User: The target is a HEPN domain-containing protein from Thermoproteaceae.

Target sequence: MHIKWLERHTRHFQQALAAFETGDEAAACYNAYVSIEALIKGALGFDPYGEVHNVKRLPALVREAFRGQPPRDVEKCAYCLERQAFSGDGATCIKCAELISEAIYQLLGRG

Starting nanobody, numbered sequentially: DVQLVESGGGLVQPGGSLRLSCAASESISRYDFMAWYRQGPGEQRELVAVIVPGDYKSYADSVKGRFTISRDNAKNMVYLLMSNLRPEDTAVYYCNRLNQEPWGQGTQVTVSS

Predicted complex (target, then binder):
């Protein structure tokens, strides 16, 4: 994937962890969502500098990355992150982001 | 809070190779995203390579296929293996936990005939 997507993913993941440590649950969940969105867009080969209109929701992006067959728990975590992006439980958001990230890293390592 | 010390730079001819090392003062956690940056004379610091938990790696287009990032968490070390070096790779190279203070002193790489 383009390094800019990986940079965005890692920055927002780190911001989610920092927000969680300070008790900012909404910021933790928002940054977790943005981190995973960047990772999946990078995995799908999106241009990091291109215009993107009508961006698919995170569960749809996850299904596309796994060619329609995402692991059950990965798909569940994608819906969880989408639902909780603005006012969720920060610990749950970070756990979901970890689970999706590990699955995507393994997918990219096979390729 | 984590101190990072870069080493392994030097003067090399075009086409040469170097291995840069980054020693961390503390254990690198599973959530530490490690990166190499470089800064040429009068230029902004630019991201060159990233390694994430689980050892997935990504590179700037200008170094892809020539540079390899790696790490040894048991030794608190991060490496950048540079091959087929070009004059435009001349820069001070820094390792970092993804653009976090403090930065180390860096290590100078000079590629010249």
């Amino acid at each position: 994937m383009h390094i800019k997507w990986l940079e965005r993913h890692t920055r927002h993941f780190q911001q989610a962890l920092a927000a969680f440590e300070t008790g900012d649950e909404a910021a933790a969940c928002y940054n977790a969502y943005v981190s995973i969105e960047a990772l999946i867009k990078g995995a799908l080969g999106f241009d990091p500098y291109g215009e993107v209109h009508n961006v698919k929701r995170l569960p749809a992006l996850v299904r596309e990355a796994f060619r329609g067959q995402p692991p059950r728990d990965v798909e569940k975590c994608a819906y969880c992150l989408e639902r909780q992006a603005f006012s969720g439980d920060g610990a749950t958001c970070i756990k979901c982001a970890e689970l999706i990230s590990e699955a995507i890293y393994q997918l990219l390592g096979r390729g | 809070d984590v101190q990072l010390v870069e080493s392994g730079g030097g003067l090399v001819q075009p086409g040469g190779s170097l291995r840069l090392s980054c020693a961390a003062s503390e254990s690198i956690s599973r959530y530490d995203f490690m990166a190499w940056y470089r800064q040429g004379p009068g230029e902004q610091r630019e991201l060159v390579a990233v390694i994430v938990p689980g050892d997935y790696k990504s590179y700037a287009d200008s170094v892809k296929g020539r540079f390899t990032i790696s790490r040894d968490n048991a030794k608190n070390m991060v490496y950048l293996l540079m091959s087929n070096l070009r004059p435009e790779d001349t820069a001070v190279y820094y390792c970092n936990r993804l653009n976090q203070e403090p930065w180390g002193q860096g290590t100078q790489v000079t590629v010249s005939s």

Advisor: All structures and binding changes here are computed, and none is confirmed by measurement.

User: What does methionine in place of the binder's Leu98, in CDR3, do?

Advisor: Predicted affinity increases, and this candidate becomes the running best. Leucine rests against the target's Thr10, while the longer, flexible methionine also reaches Glu7 on the same helix. The binder's Arg97 backbone gains a hydrogen bond to target Gln14, suggesting the loop sits more snugly.

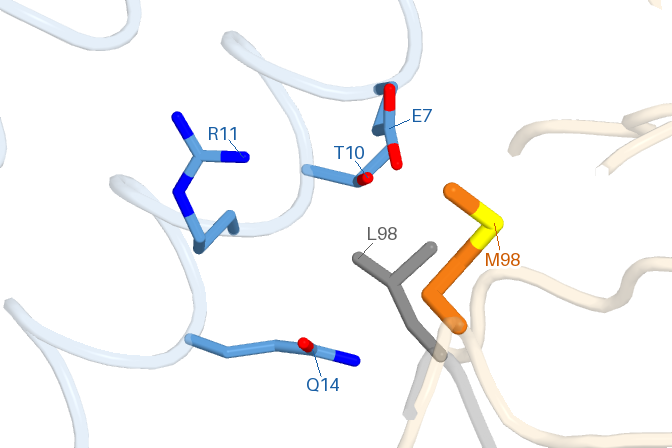
Methionine replacing Leu98 near Glu7, Thr10 and Gln14, with the old side chain gray, the new orange and target residues blue. Only one of the repeated predictions is pictured each time, with dashes for its possible hydrogen bonds; a bond that most other predictions lack is treated as absent in the text.

User: What about asparagine in place of both Tyr56 and Tyr59, in CDR2?

Advisor: The candidate is far less likely to bind, by the model, which cannot place it reliably. Tyr56 covers the target's Met1, Leu6 and Leu108 and hydrogen-bonds to the Met1 backbone, whereas Tyr59 only grazes Ile3. Small, polar asparagine probably covers that greasy patch poorly, though either substitution could be responsible.

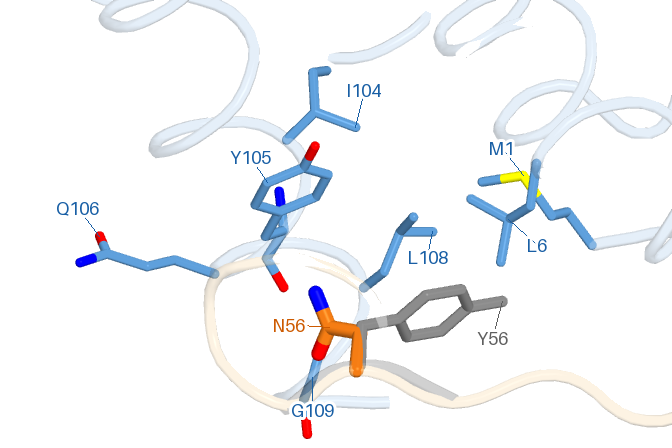
Asparagine replacing Tyr56, overlaid on the earlier pose near target Met1, Leu6 and Leu108.

User: And tyrosine in place of Val52, with phenylalanine in place of Tyr59?

Advisor: The calculation strongly disfavors the pair and finds no dependable binding arrangement. Val52, in CDR2, fits against the target's Leu6 and Tyr105, where a large ring may lack room. Its effect cannot be separated from the hydroxyl lost at 59.

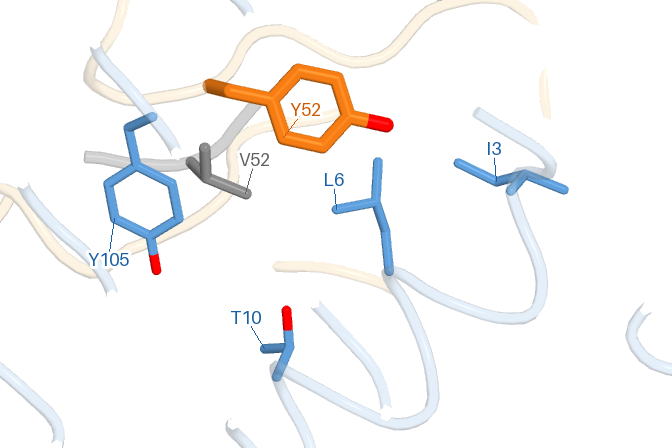
Tyrosine replacing Val52 near target Leu6 and Tyr105.

User: Suppose phenylalanine in place of Tyr59 comes with tyrosine in place of Met98?

Advisor: That comes out far behind in the prediction, with its placement uncertain. A rigid ring may not fit where methionine lies along the target's Glu7 and Thr10, but Phe59 could also contribute.

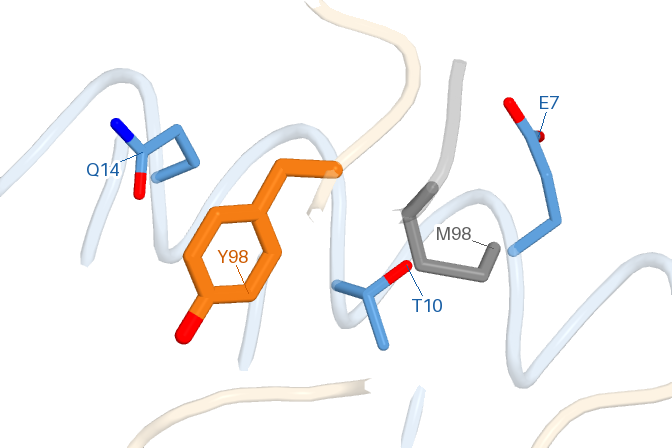
Tyrosine replacing Met98 near target Glu7, Thr10 and Gln14.

User: How does arginine in place of Gly54, in CDR2, fare?

Advisor: It is expected to help, and joins Met98 in the running best. Glycine makes no lasting contact. Arginine stretches along the target's Glu102, Tyr105 and Gln106, and its positive charge forms a salt bridge with Glu102, plausibly extending the interface.

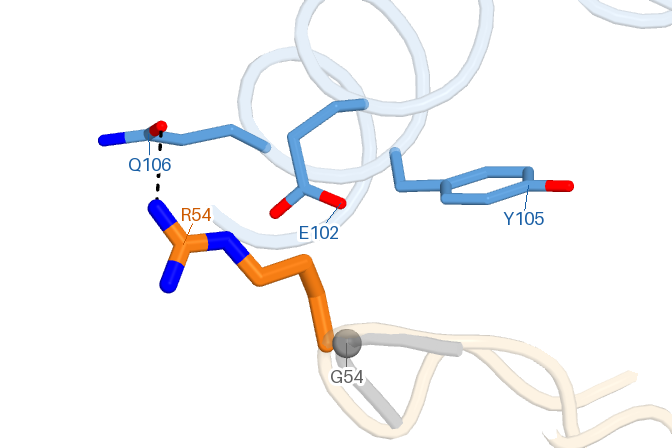
Arginine replacing Gly54 near target Glu102, Tyr105 and Gln106.

User: What about glycine in place of neighboring Asp55?

Advisor: Predicted affinity decreases sharply. Neither residue steadily touches the target, so the effect looks indirect, perhaps through a looser loop. The binder's Phe33 trades target Phe13 and Gln14 for His9 and Tyr105, and binder Arg97 loses its hydrogen bond to Gln14.

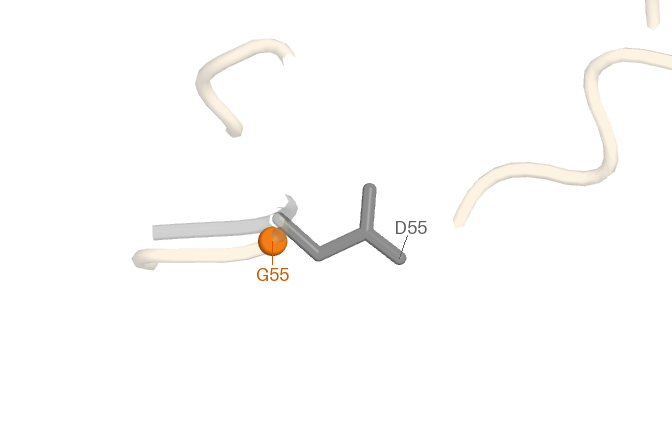
Glycine replacing Asp55, with no target residue close enough to draw.

User: And serine in place of Val50, also in CDR2?

Advisor: This is expected to hurt badly, and no reliable pose emerges. Valine nestles against the target's Ile3 and Leu6. Serine offers less surface and a hydroxyl, which probably suits these hydrocarbon side chains poorly.

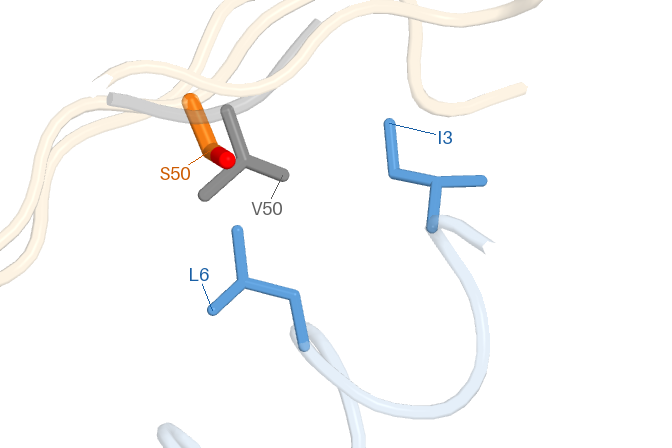
Serine replacing Val50 near target Ile3 and Leu6.

User: What happens with tryptophan in place of Tyr56?

Advisor: The candidate falls far behind in the prediction, without a trustworthy pose. Tryptophan is still aromatic, but it is bulkier and lacks tyrosine's hydroxyl. It may be unable to fit among the target's Met1, Leu6 and Leu108 while keeping the hydrogen bond to Met1.

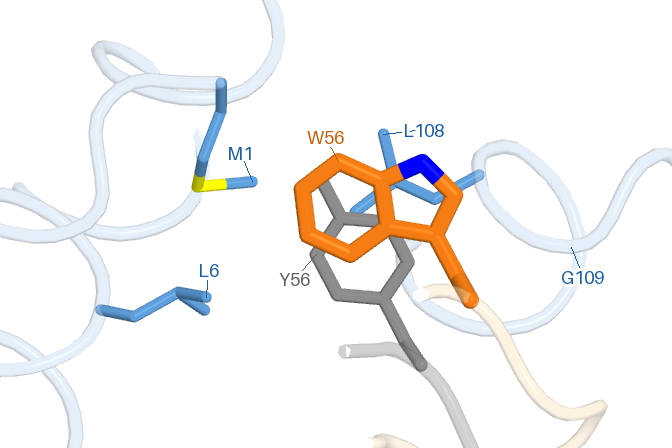
Tryptophan replacing Tyr56 near target Met1, Leu6 and Leu108.

User: How about serine in place of Arg54, with leucine in place of Met98?

Advisor: Binding becomes much less likely, by the model. Serine touches only the target's Tyr105, giving up Gln106 and the Glu102 salt bridge, while leucine keeps Thr10 but loses Glu7. Binder Arg97 also lets go of target Gln14. Both earlier gains are undone together, so their shares are unclear.

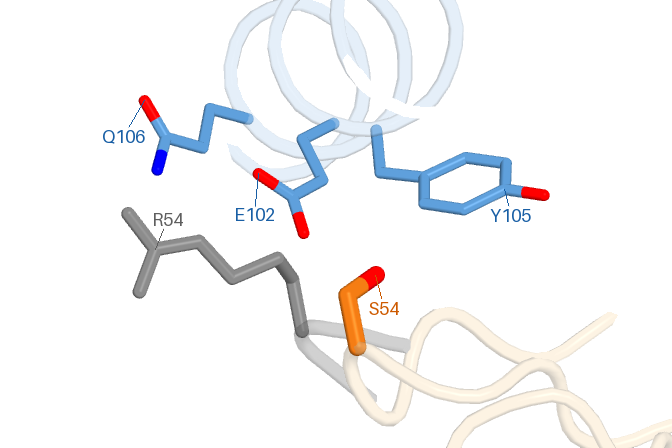
Serine replacing Arg54 near target Glu102, Tyr105 and Gln106.

User: And leucine in place of Tyr31, in CDR1, with arginine in place of Ser58, in CDR2?

Advisor: The calculation heavily disfavors them and cannot settle on a pose. Tyr31 has no steady contact in the running best, but Ser58 touches the target's Ile3 and hydrogen-bonds to the backbone of Met1 and Ile3. A long, charged arginine may suit that nonpolar corner badly, though neither substitution is isolated.

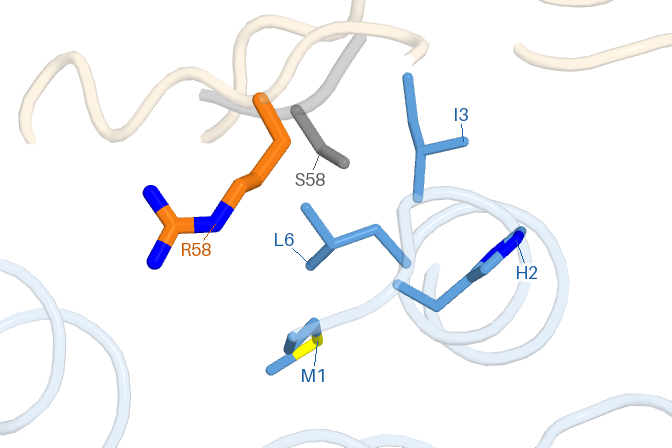
Arginine replacing Ser58 near target Met1, Ile3 and Leu6.

User: What about glycine in place of Asp55, with tryptophan in place of Ser58?

Advisor: This candidate comes out ahead in the prediction, and both substitutions enter the running best. Tryptophan keeps the hydrogen bond to the target's Met1, drops the one to Ile3, and spreads its ring over Ile3 and Leu6. Gly55 still makes no steady contact and was disfavored alone, so the gain points to tryptophan, at least in this pairing.

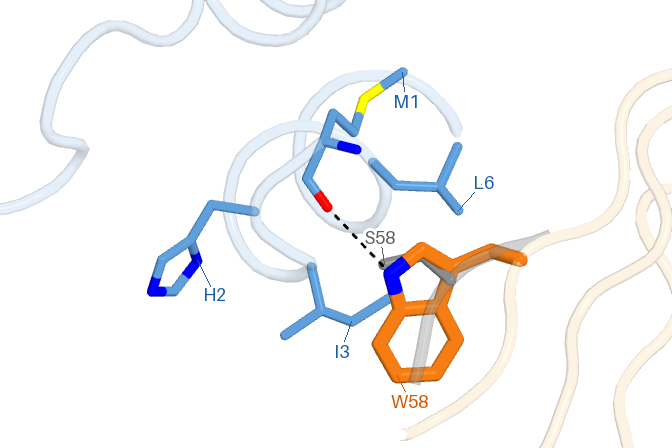
Tryptophan replacing Ser58 near target Met1, Ile3 and Leu6.

User: In CDR3, what of leucine in place of Met98, with glycine in place of Gln100?

Advisor: Predicted affinity drops steeply. Methionine now touches the target's Thr10, and leucine meets Glu7 instead. Glycine has no side chain to keep glutamine's hydrogen bond to target Gln14. Either change could weaken the loop's hold.

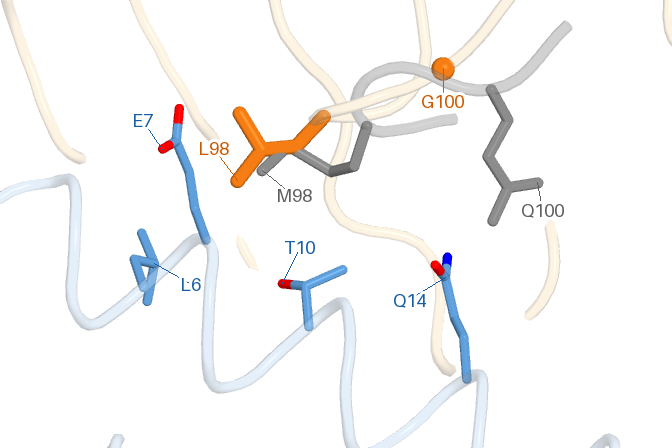
Leucine replacing Met98 and glycine replacing Gln100 near target Glu7, Thr10 and Gln14.

User: And leucine in place of Met98 alone?

Advisor: That too is strongly disfavored by the calculation, so leucine is costly by itself. Both side chains touch the target's Thr10, but binder Gln100 loses its hydrogen bond to target Gln14. Leucine's shape may shift the loop.

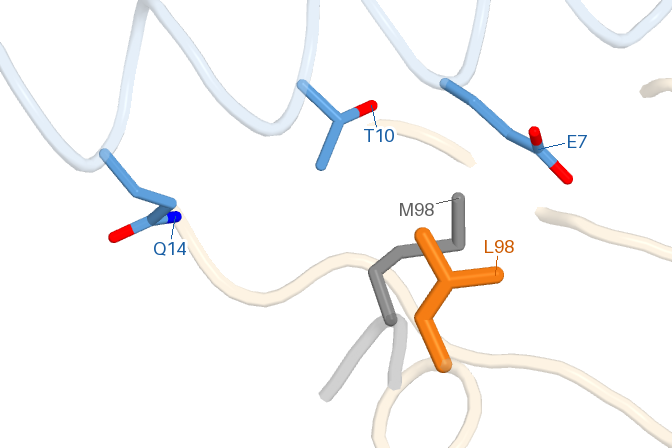
Leucine replacing Met98 near target Glu7, Thr10 and Gln14.

User: What about leucine in place of Phe33, in CDR1, with valine in place of Met98?

Advisor: The pair is favored by the calculation and passes into the running best. Leu33 touches the target's Leu6 and Thr10, where phenylalanine met His9, Thr10 and Phe13. Val98 reaches Glu7 as well as Thr10. Binder Tyr31 and Tyr56 gain hydrogen bonds to target Glu98 and Met1, respectively, though binder Arg54 loses its salt bridge. Smaller side chains may let the surfaces settle together, but neither earns the credit alone.

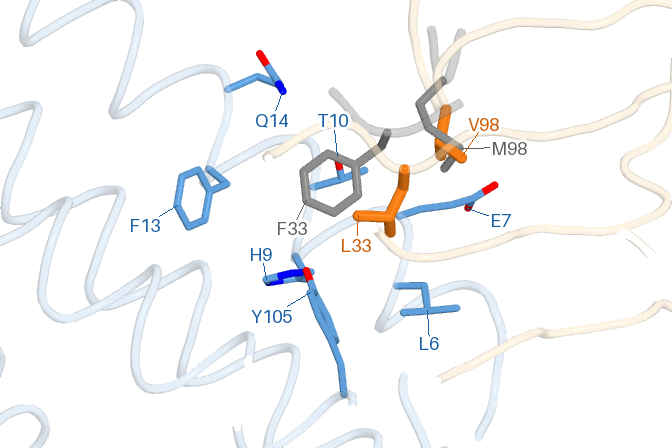
Leucine replacing Phe33 and valine replacing Met98 near target Leu6, Glu7, Thr10 and Phe13.

User: How does arginine in place of Gly55 fare with asparagine in place of Tyr56?

Advisor: It is far less likely to bind, by the model, and its pose is unresolved. Gly55 just brushes the target's Tyr105, Gln106 and Gly109, so arginine may crowd them. Removing Tyr56's ring from target Met1, Leu6 and Leu108 is another plausible cause.

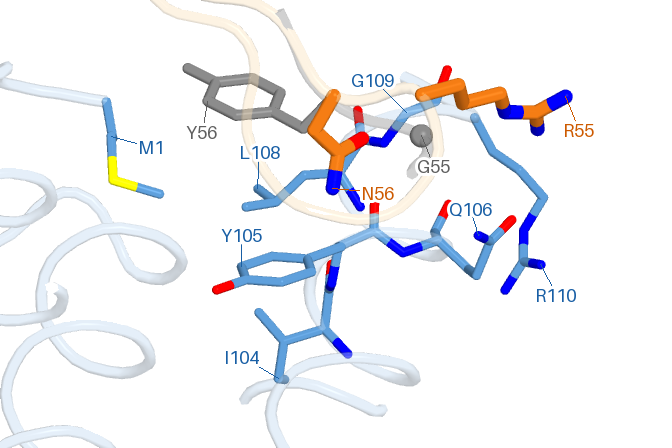
Arginine replacing Gly55 and asparagine replacing Tyr56, overlaid on the earlier pose near target Met1, Tyr105 and Leu108.

User: And asparagine in place of Tyr56, with tyrosine in place of Asn99?

Advisor: Together they are expected to hurt greatly, again with no credible placement. Besides removing Tyr56's ring, this replaces a CDR3 residue that hydrogen-bonds to the target's Glu7 backbone. Every candidate with Asn56 fares poorly, though each carries another substitution.

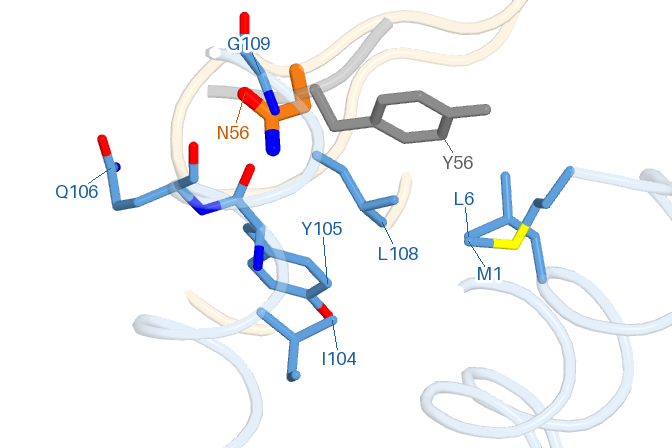
Asparagine replacing Tyr56, overlaid on the earlier pose near target Met1, Leu6 and Leu108.

User: What about tyrosine in place of Gly55, with leucine in place of Val98?

Advisor: The prediction puts this far behind. Tyr55 lies against the target's Glu102, Tyr105 and Gln106 and hydrogen-bonds to Glu102, while Leu98 keeps valine's partners. However, binder Arg30 loses its salt bridge to target Glu98, and binder Tyr31 leaves target Leu17. The new contacts may come at the expense of CDR1's hold, with either substitution responsible.

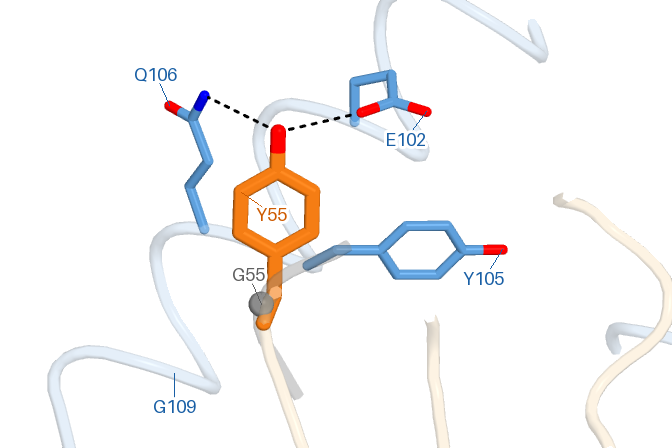
Tyrosine replacing Gly55 near target Glu102, Tyr105 and Gln106.

User: And methionine in place of Tyr56?

Advisor: Predicted affinity decreases greatly. Methionine keeps the target's Leu6 and Leu108 and adds Tyr105, including a hydrogen bond between backbones, but loses Met1 entirely. Binder Leu33 also slips off target Thr10. Hydrophobic bulk alone apparently cannot replace tyrosine.

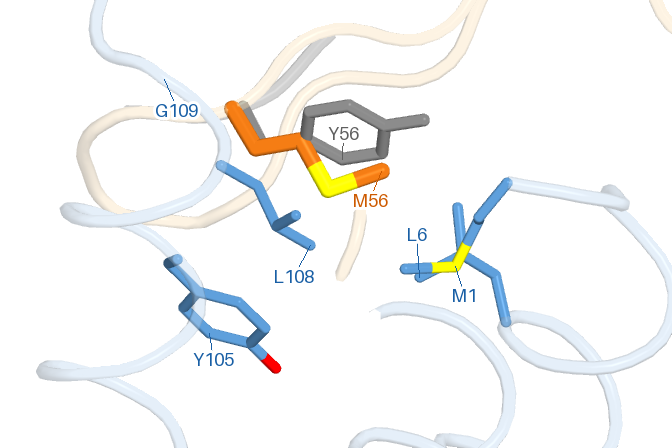
Methionine replacing Tyr56 near target Met1, Leu6, Tyr105 and Leu108.

User: Which design is best overall, and what does this target want?

Advisor: The best carries Leu33, Arg54, Gly55, Trp58 and Val98. It is far more likely to bind than the start, by the model, and its interface is confidently predicted.

Final sequence: DVQLVESGGGLVQPGGSLRLSCAASESISRYDLMAWYRQGPGEQRELVAVIVPRGYKWYADSVKGRFTISRDNAKNMVYLLMSNLRPEDTAVYYCNRVNQEPWGQGTQVTVSS

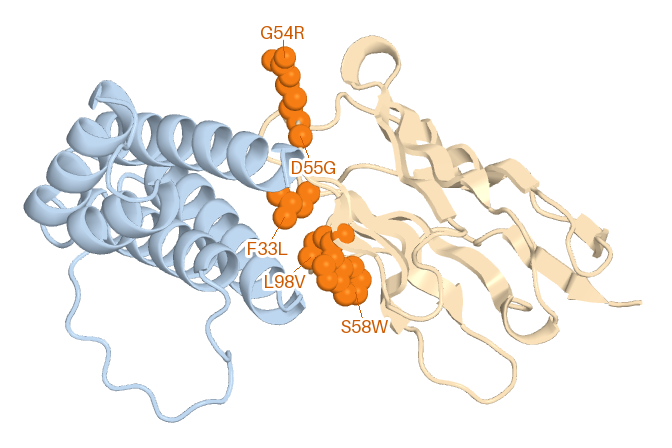
The final complex, target pale blue and binder pale orange, with side chains that differ from the start as orange spheres.

The predictions favor covering the target's Met1, Ile3, Leu6 and Leu108 with aromatic side chains that also hydrogen-bond to the Met1 backbone: binder Tyr56 and Trp58. Nearby, they favor compact nonpolar residues, with valine at binder positions 50 and 52. Along the target's Leu6, Glu7 and Thr10, they favor binder Leu33 paired with Val98, while Asn99 bonds to the Glu7 backbone. Binder Arg30 and Tyr31 hold target Glu98 through a salt bridge and a hydrogen bond. Arginine is favored over glycine at 54, although its salt bridge does not persist.

The calculations argue against replacing Tyr56, putting serine at 50, returning to leucine at 98, or introducing Gly55 without Trp58. Large side chains at 52 and 55 and arginine at 58 also look unfavorable, though they appear only in combinations.